The target is ribosome-binding factor A from an Elusimicrobiota bacterium.

Target sequence: MLSNCREIMKTSPYTRAQRIKSLLHREIAKLLYSMKDPRATNVTITEVKLSADLRDATVYYTVYDKNSLEQVKQMFESSKGYIRSKIAEKLALKHAIQLHFVFDKFLERSTNVLFILDKIKNEKDKR

Starting nanobody, numbered sequentially along the chain: QVQLVESGGGLVRTGGSLRLSCAASGSISSIDIFKWYRQAPGLQREWIATIVEDDSTFYASSVEGRFTGSRENEETVYLYLNNLEPEDTAVYYCEVLVFDEGASYWGQGTQVTVSS

Predicted complex (target, then binder):
């Protein structure tokens, strides 16, 4: 068992980063859901990119209500230390990962099309 | 294979300003993150700014409000240093991260010296 662990770690720091990336996605999403900040309830984590040395992660998110985007950005800025600390604790990492919360502009384009279609549908129903 | 060139450092007086640049070249597919660090004599290297692929910027509290990062294009970023103080004297380094390659690259640094 120990020699197999050493072999795996010798051959693929990329594989460790992929495993931690998946955990990071899940644990950040769970943490945002459990926070008392109402701005966090409108946030969905869409993708996590993680550096191979596990020092940096870019955490992409969307918001359901785009009018709240600036409030969500402010929430991330005021809460970044708390989130970083809780994630480090949960993942039992030696070094806290630096988290960069970024609005997912690609998904935003798709969501805008769906939002526009939904508004057109609602206007028809009012007739 | 990737080369980073920092430039724009120099000697300025307290209250002065500088613009640092970091230009990446070579065979790279896509840069995910540019990071700025500084190292003063006798101290550990300190992270100061991050610029991500969509131009979002993030700062250490020690420099927030005084330093501004911006992205010129996929391979070049700037760091505007304003209201400089003697404590900002350091060698400033750029790091580039390419997540697809699992690699990071560093420049040689550019010296910033702030006189009283």
């Amino acid at each position: 068992m120990l020699s197999n662990c050493r072999e795996i770690m010798k051959t693929s720091p990329y594989t460790r980063a992929q495993r931690i990336k998946s955990l990071l996605h899940r644990e950040i999403a769970k943490l945002l859901y459990s926070m008392k900040d109402p701005r966090a309830t409108n946030v969905t984590i869409t993708e996590v990119k993680l550096s191979a040395d596990l020092r940096d992660a870019t955490v992409y998110y969307t918001v359901y209500d785009k009018n709240s985007l600036e409030q969500v950005k402010q929430m991330f800025e005021s809460s970044k230390g708390y989130i970083r600390s809780k994630i480090a604790e949960k993942l039992a990492l030696k070094h806290a990962i630096q988290l960069h919360f970024v609005f997912d502009k690609f998904l935003e384009r798709s969501t805008n099309v769906l939002f526009i279609l939904d508004k057109i549908k609602n206007e028809k129903d009012k007739r | 294979q990737v080369q980073l060139v920092e430039s724009g450092g120099g000697l300025v007086r307290t209250g002065g300003s500088l613009r640092l640049s970091c230009a990446a070249s070579g065979s790279i597919s896509s840069i995910d993150i540019f990071k700025w660090y500084r190292q003063a004599p006798g101290l550990q290297r300190e992270w100061i700014a991050t610029i991500v692929e969509d131009d979002s910027t993030f700062y250490a509290s020690s420099v927030e409000g005084r330093f501004t990062g911006s992205r010129e294009n996929e391979e070049t970023v700037y760091l505007y240093l304003n209201n400089l103080e003697p404590e900002d004297t350091a060698v400033y380094y750029c790091e580039v991260l390419v997540f697809d390659e699992g690699a990071s690259y560093w420049g040689q640094g550019t010296q910033v010296t702030v006189s009283s």

All structures and binding outcomes here are computational predictions, and none comes from an assay.

The first mutant combines Glu53Ile in CDR2 with Phe99Tyr in CDR3, and its predicted affinity falls below that of the starting nanobody, our initial baseline. Neither sequence yields a reliable binding pose, so contacts cannot explain the decline.

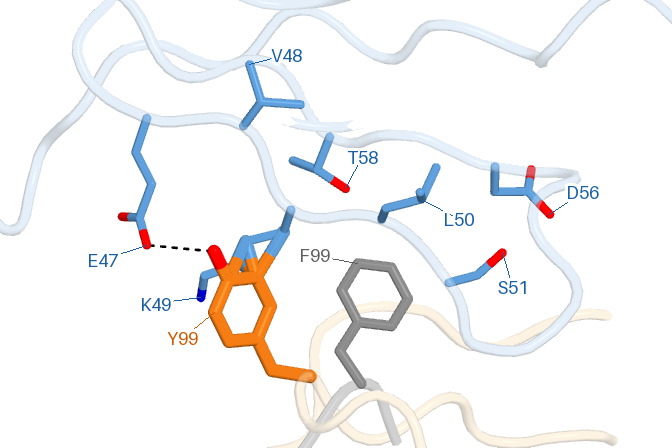
Phe99Tyr near target Lys49, Leu50, Ser51 and Asp56, with old side chains gray, new ones orange and target residues blue. The close-ups each come from a single predicted structure, whose polar contacts are dashed; only those that persist from model to model count as bonds in the text.

Grafting Lys35Arg in CDR1 and Phe99Met onto the baseline improves its predicted grip, and a credible pose appears. Arg35 forms salt bridges with the target's Asp53 and Asp56, while Met99 rests against target Lys49, Leu50, Ser51 and Asp56. Arginine can span two carboxylates, and flexible methionine may fit where a rigid ring does not, but their contributions cannot be separated. This mutant becomes the baseline.

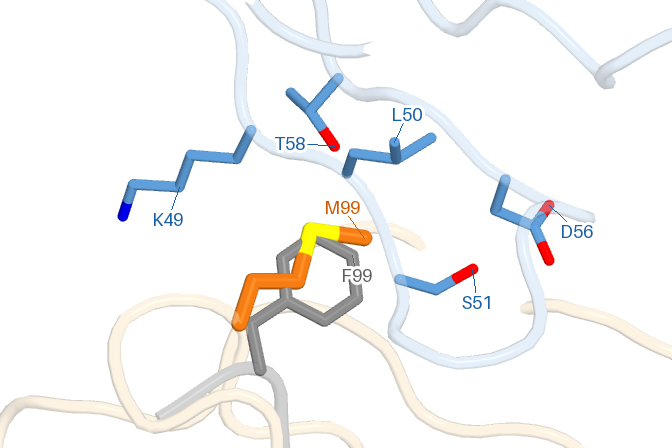
Phe99Met beside target Lys49, Leu50, Ser51 and Asp56.

Relative to the new baseline, Thr50His in CDR2 with Gly102Asp in CDR3 is predicted to strongly disfavor complex formation. Thr50 has no lasting contact and Gly102 only grazes the target's Ala52, yet the mutant has no dependable pose. The larger side chains may crowd the interface or reshape the loops.

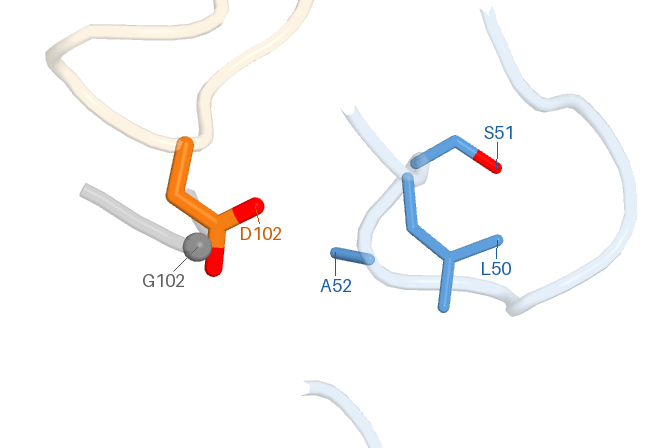
Gly102Asp near target Leu50, Ser51 and Ala52.

For Met99Phe with Asp100Ser, both in CDR3, predicted affinity drops steeply. The pose becomes uncertain once the methionine's packing and Asp100's salt bridge to target Lys49 are taken away. Serine does remove a negative charge near target Glu47, but any relief is evidently too small to compensate.

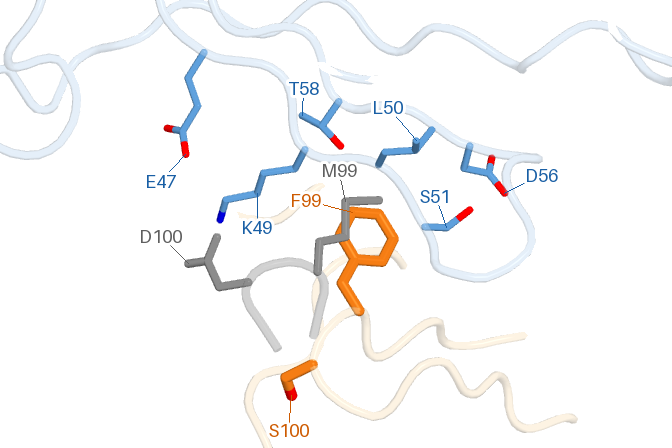
Met99Phe and Asp100Ser with target Glu47, Lys49, Leu50 and Asp56.

Introducing Arg35Pro with Val52Gly in CDR2 greatly loosens the predicted grip, leaving no convincing pose. Proline cannot reproduce the salt bridges to target Asp53 and Asp56, and glycine lacks the side chain that Val52 lays against target His100. Both residues also tend to destabilize strands.

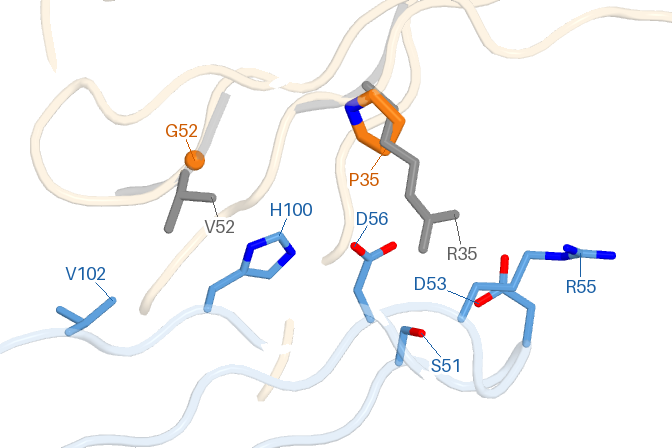
Arg35Pro and Val52Gly overlaid on the earlier pose, near target Asp53, Asp56 and His100.

Asp32Leu and Ile33Lys in CDR1, together with Gly102Asn, seem to disfavor the modelled complex. The nanobody docks differently: Lys33 pairs with target Glu47, replacing the isoleucine's contact with target Asp56. Leu32 gives up the salt bridge to target Lys49, and neither it nor Asn102 finds a steady partner. A new ion pair does not guarantee a better interface.

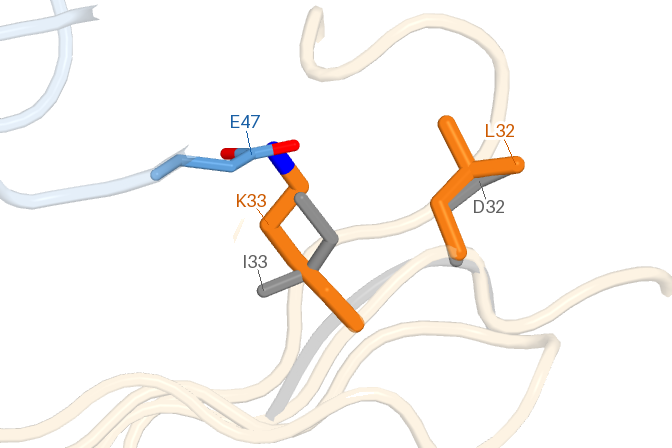
Ile33Lys and Asp32Leu with target Glu47, the old binder overlaid on the new pose.

With Asp32Asn and Ile33Leu, predicted affinity improves on the baseline. Position 32 trades its salt bridge with target Lys49 for a hydrogen bond to target Tyr60, while Leu33 preserves the packing against target Asp56. A neutral amide may suit this spot, since the nanobody's Asp100 already offers that lysine a partner, though either mutation could drive the gain. Both enter the baseline.

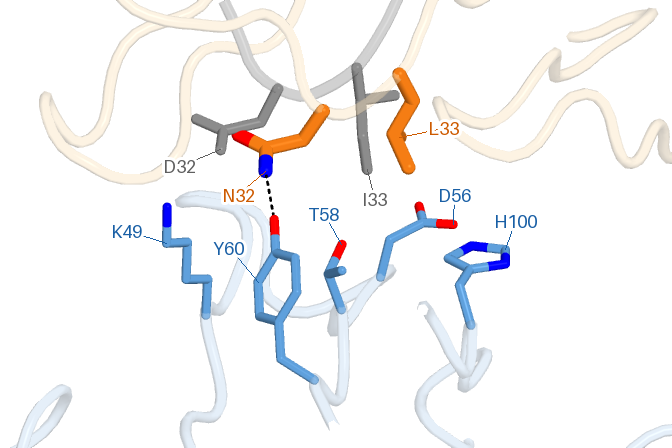
Ile33Leu and Asp32Asn among target Lys49, Asp56, Tyr60 and His100.

Adding Arg35Lys and the CDR3 mutation Ser104Gln loosens the predicted grip. Lysine keeps the salt bridge to target Asp56 but loses the one to Asp53. Gln104, replacing a serine with no steady contact, merely brushes target Ala52 and Asp53, which is probably too little in exchange.

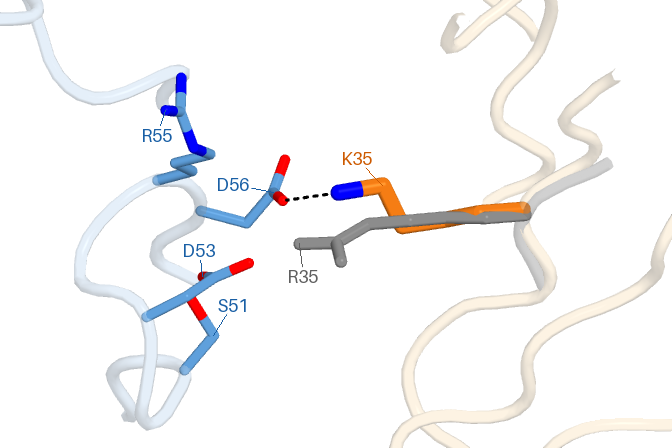
Arg35Lys facing target Asp53 and Asp56.

Against the baseline, Val52His with Glu53Tyr is predicted to heavily disfavor binding, and no reliable pose emerges. Val52 normally sits against target His100, while Glu53 hydrogen-bonds to target Tyr60 and lies along Tyr60 and Val102. Two rings may be too bulky for this part of the target's sheet.

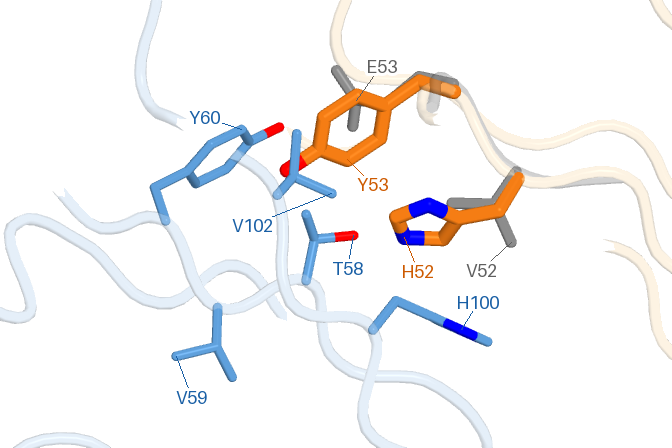
Glu53Tyr and Val52His overlaid on the earlier pose, by target Tyr60, His100 and Val102.

Predicted affinity for Glu101Ser with Ser104Gln, both in CDR3, declines sharply, and the pose can no longer be trusted. Neither original residue touches the target consistently, so the contacts offer no explanation.

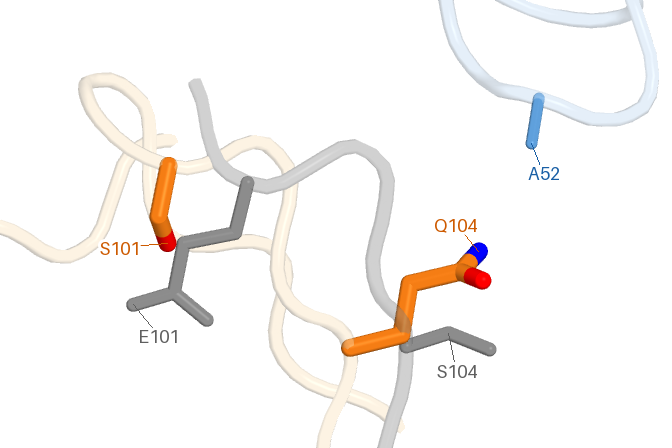
Ser104Gln and Glu101Ser near target Ala52.

Grafting on Leu33Ser and Arg35Glu severely weakens the predicted grip, with no credible pose remaining. Serine removes most of the side chain that meets target Asp56. Glutamate reverses the charge facing target Asp53 and Asp56, likely turning attraction into repulsion.

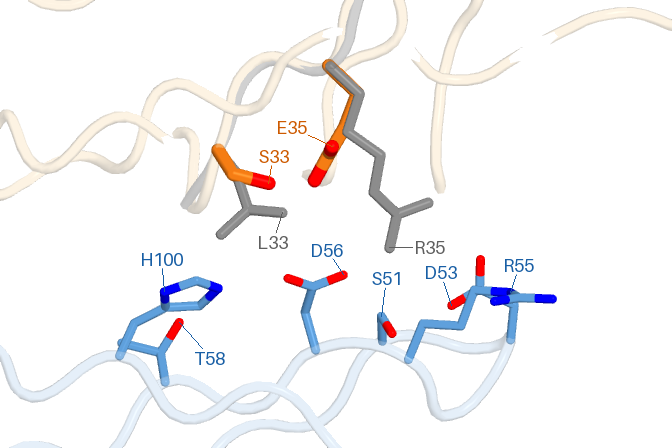
Arg35Glu and Leu33Ser overlaid on the earlier pose, beside target Asp53, Asp56 and His100.

Arg35Asn with Phe58Leu in CDR2 seems to strongly disfavor the computed complex, whose pose is unresolved. Asparagine is short and neutral, so it cannot form salt bridges with the target's aspartates, and leucine removes the ring that rests on target His100. Either loss could matter.

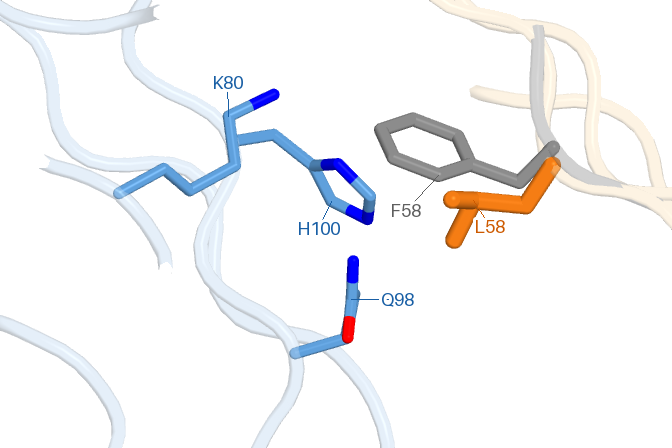
Phe58Leu overlaid on the earlier pose, near target Lys80, Gln98 and His100.

The mutant carrying Glu53Trp, Phe58Leu and Met99Asn shows a large decline in predicted affinity and no dependable pose. It disturbs three contact sites at once: those at target Tyr60 and Val102, at His100, and along Lys49 to Ser51. Short, polar asparagine is probably a poor substitute for methionine, but blame cannot be assigned.

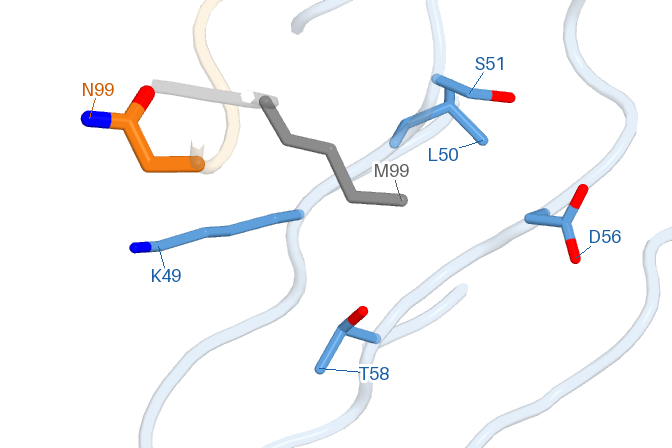
Met99Asn overlaid on the earlier pose, against target Lys49, Leu50, Ser51 and Asp56.

Combining Arg35Lys, Phe58Glu and Ser104Gln tightens the predicted grip. Where phenylalanine simply lies against target His100, Glu58 hydrogen-bonds to it and also reaches Lys80 on a target helix, packing against it and forming a salt bridge. Lys35 again bridges only to target Asp56, but Gln104 now hydrogen-bonds to target Asp53. In CDR3, Leu97 gains contact with target Asp56 and Met99 with Ala57, and Asp100 no longer sits close to target Glu47.

Arg35Lys with Ser104Gln fell short of this same baseline earlier, so Phe58Glu makes the difference, plausibly by matching the charge and polarity of its partners. All three mutations are carried forward.

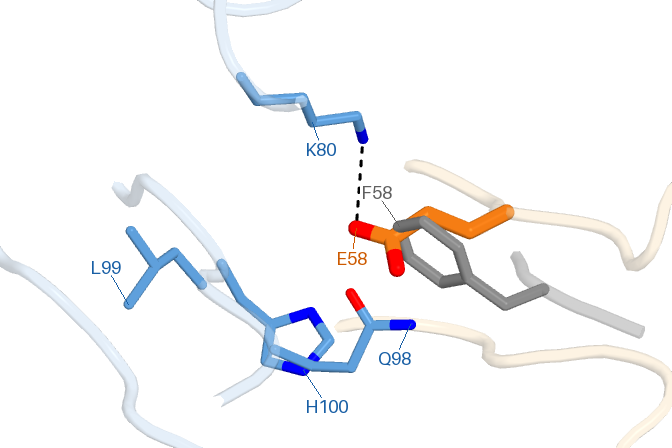
Phe58Glu with target Lys80, Gln98, Leu99 and His100.

Relative to this baseline, Asp55Gly in CDR2 with Leu97Ser and Gly102Ser is predicted to strongly disfavor complex formation. Position 55 remains without a steady contact and position 102 still grazes target Ala52, but Ser97 only skims target Ser51 instead of packing on Asp56. Asp100 swaps target Lys49 for Lys21 and gains a backbone hydrogen bond to Leu50, while again approaching the like-charged Glu47. Glu58 stops packing against target Lys80. The smaller residue at 97 may let CDR3 shift.

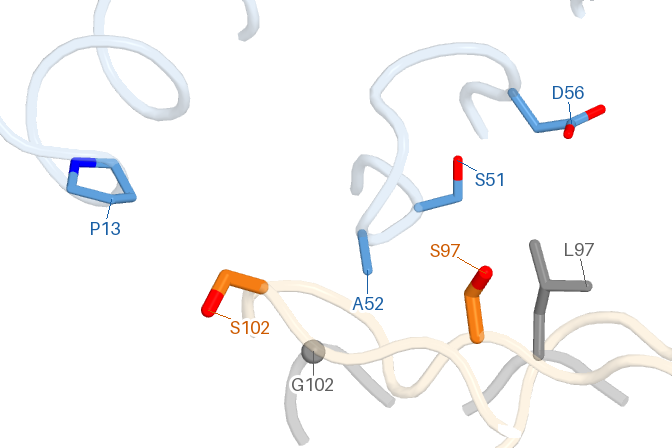
Leu97Ser and Gly102Ser near target Ser51, Ala52 and Asp56.

For Glu101Ser with Gly102Ser, predicted affinity declines. Both serines make only glancing contact with target Ala52. Asp100 again leaves target Lys49 for Lys21 and hydrogen-bonds to the backbone of Leu50, and Glu58 loses its packing on target Lys80. Both mutants containing Glu101Ser fare worse, hinting that the glutamate helps indirectly despite having no steady target contact.

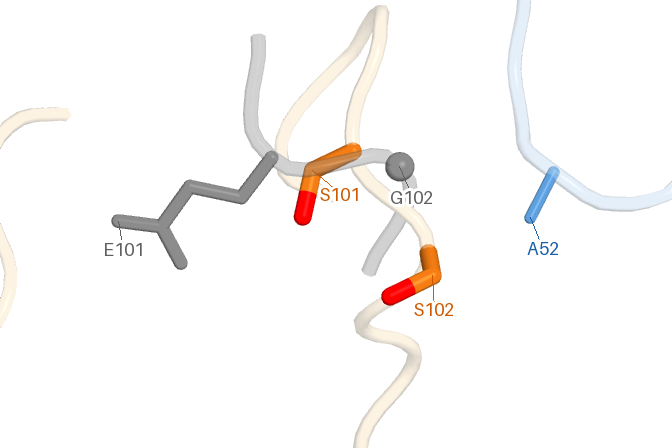
Gly102Ser and Glu101Ser beside target Ala52.

Placing Leu33Tyr, Asp54Ile in CDR2 and Gly102Tyr on the baseline greatly loosens its predicted grip, and no reliable pose is found. Leu33 fits against target Asp56 and His100, Asp54 against target Val102, and Gly102 just reaches target Ala52. Bulkier side chains may overfill these spaces.

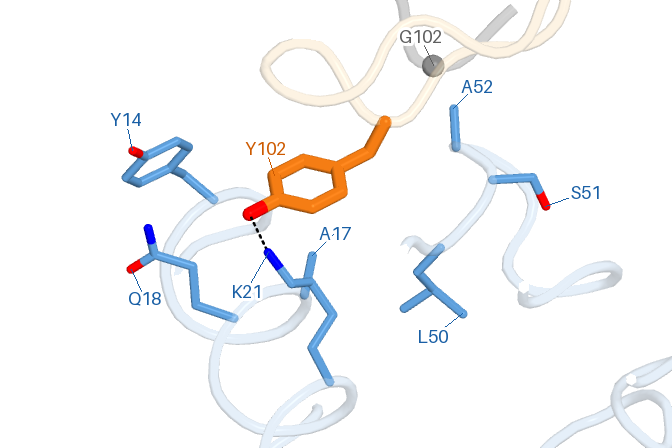
Gly102Tyr near target Tyr14, Gln18, Lys21 and Ala52.

Asp55Gly with Gly102Ser seems to leave the predicted binding about unchanged, so the baseline stays. Neither position alters its contacts. Elsewhere, the packing of Glu58 on target Lys80 and of Leu97 on target Asp56 lapses without evident cost. This pair lacks only Leu97Ser from the earlier triple mutant, which ties that steep decline to the serine. Leucine may matter more for supporting CDR3 than for its direct contact.

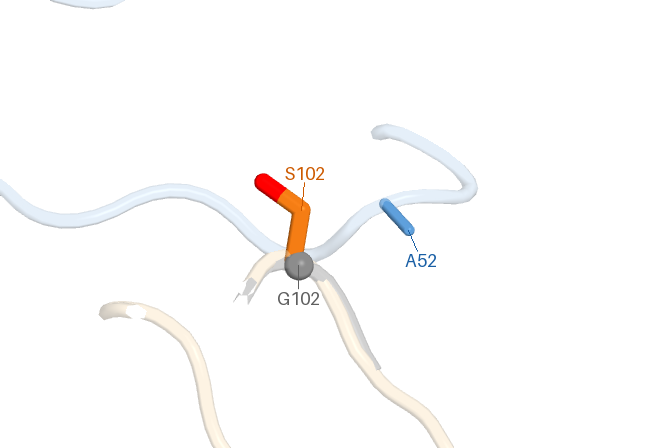
Gly102Ser next to target Ala52.

The best design overall carries Asp32Asn, Ile33Leu, Phe58Glu, Phe99Met and Ser104Gln, with position 35 back at its original lysine. It is predicted to bind far better than the starting nanobody, with a confidently modelled interface.

Final sequence: QVQLVESGGGLVRTGGSLRLSCAASGSISSINLFKWYRQAPGLQREWIATIVEDDSTEYASSVEGRFTGSRENEETVYLYLNNLEPEDTAVYYCEVLVMDEGAQYWGQGTQVTVSS

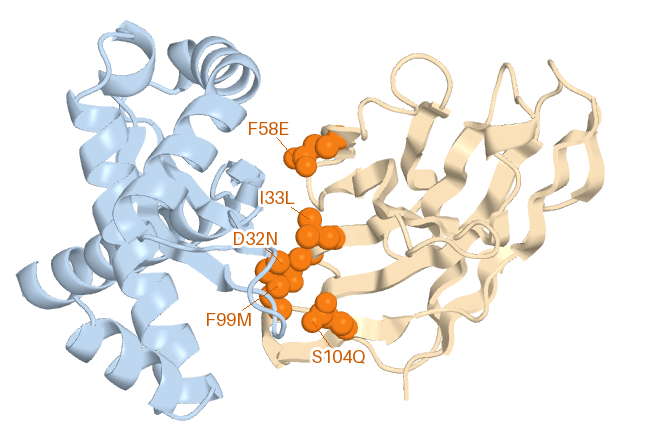
The final complex, with the target pale blue, the nanobody pale orange and side chains that differ from the start as orange spheres.

Against this target, the predictions favor a binder that complements the charges around its sheet and fills the spaces between them with moderately sized side chains. The target's Asp56 calls for a positive residue at nanobody position 35, either arginine or lysine depending on context. Target Asp53 takes a salt bridge from that arginine or a hydrogen bond from Gln104, although the nanobody's Glu95 leaves a like charge nearby. The target's lysines suit acidic partners: Asp100 for Lys49 and, with the clearest evidence, Glu58 for Lys80 and the neighboring His100.

For packing, the models favor flexible Met99 along target Lys49 to Ser51, Asp56 and Ala57, with aliphatic residues at nanobody positions 33, 52 and 97. Asn32 and Glu53 supply hydrogen bonds to target Tyr60, while Glu53 and Asp54 cover target Val102.

The predictions argue against shrinking Leu97 to serine and, less directly because the mutations come in groups, against removing the positive charge at 35, replacing Met99 or Glu101, or putting rings at 33, 52 or 53. Position 102 appears best kept small, as glycine or serine.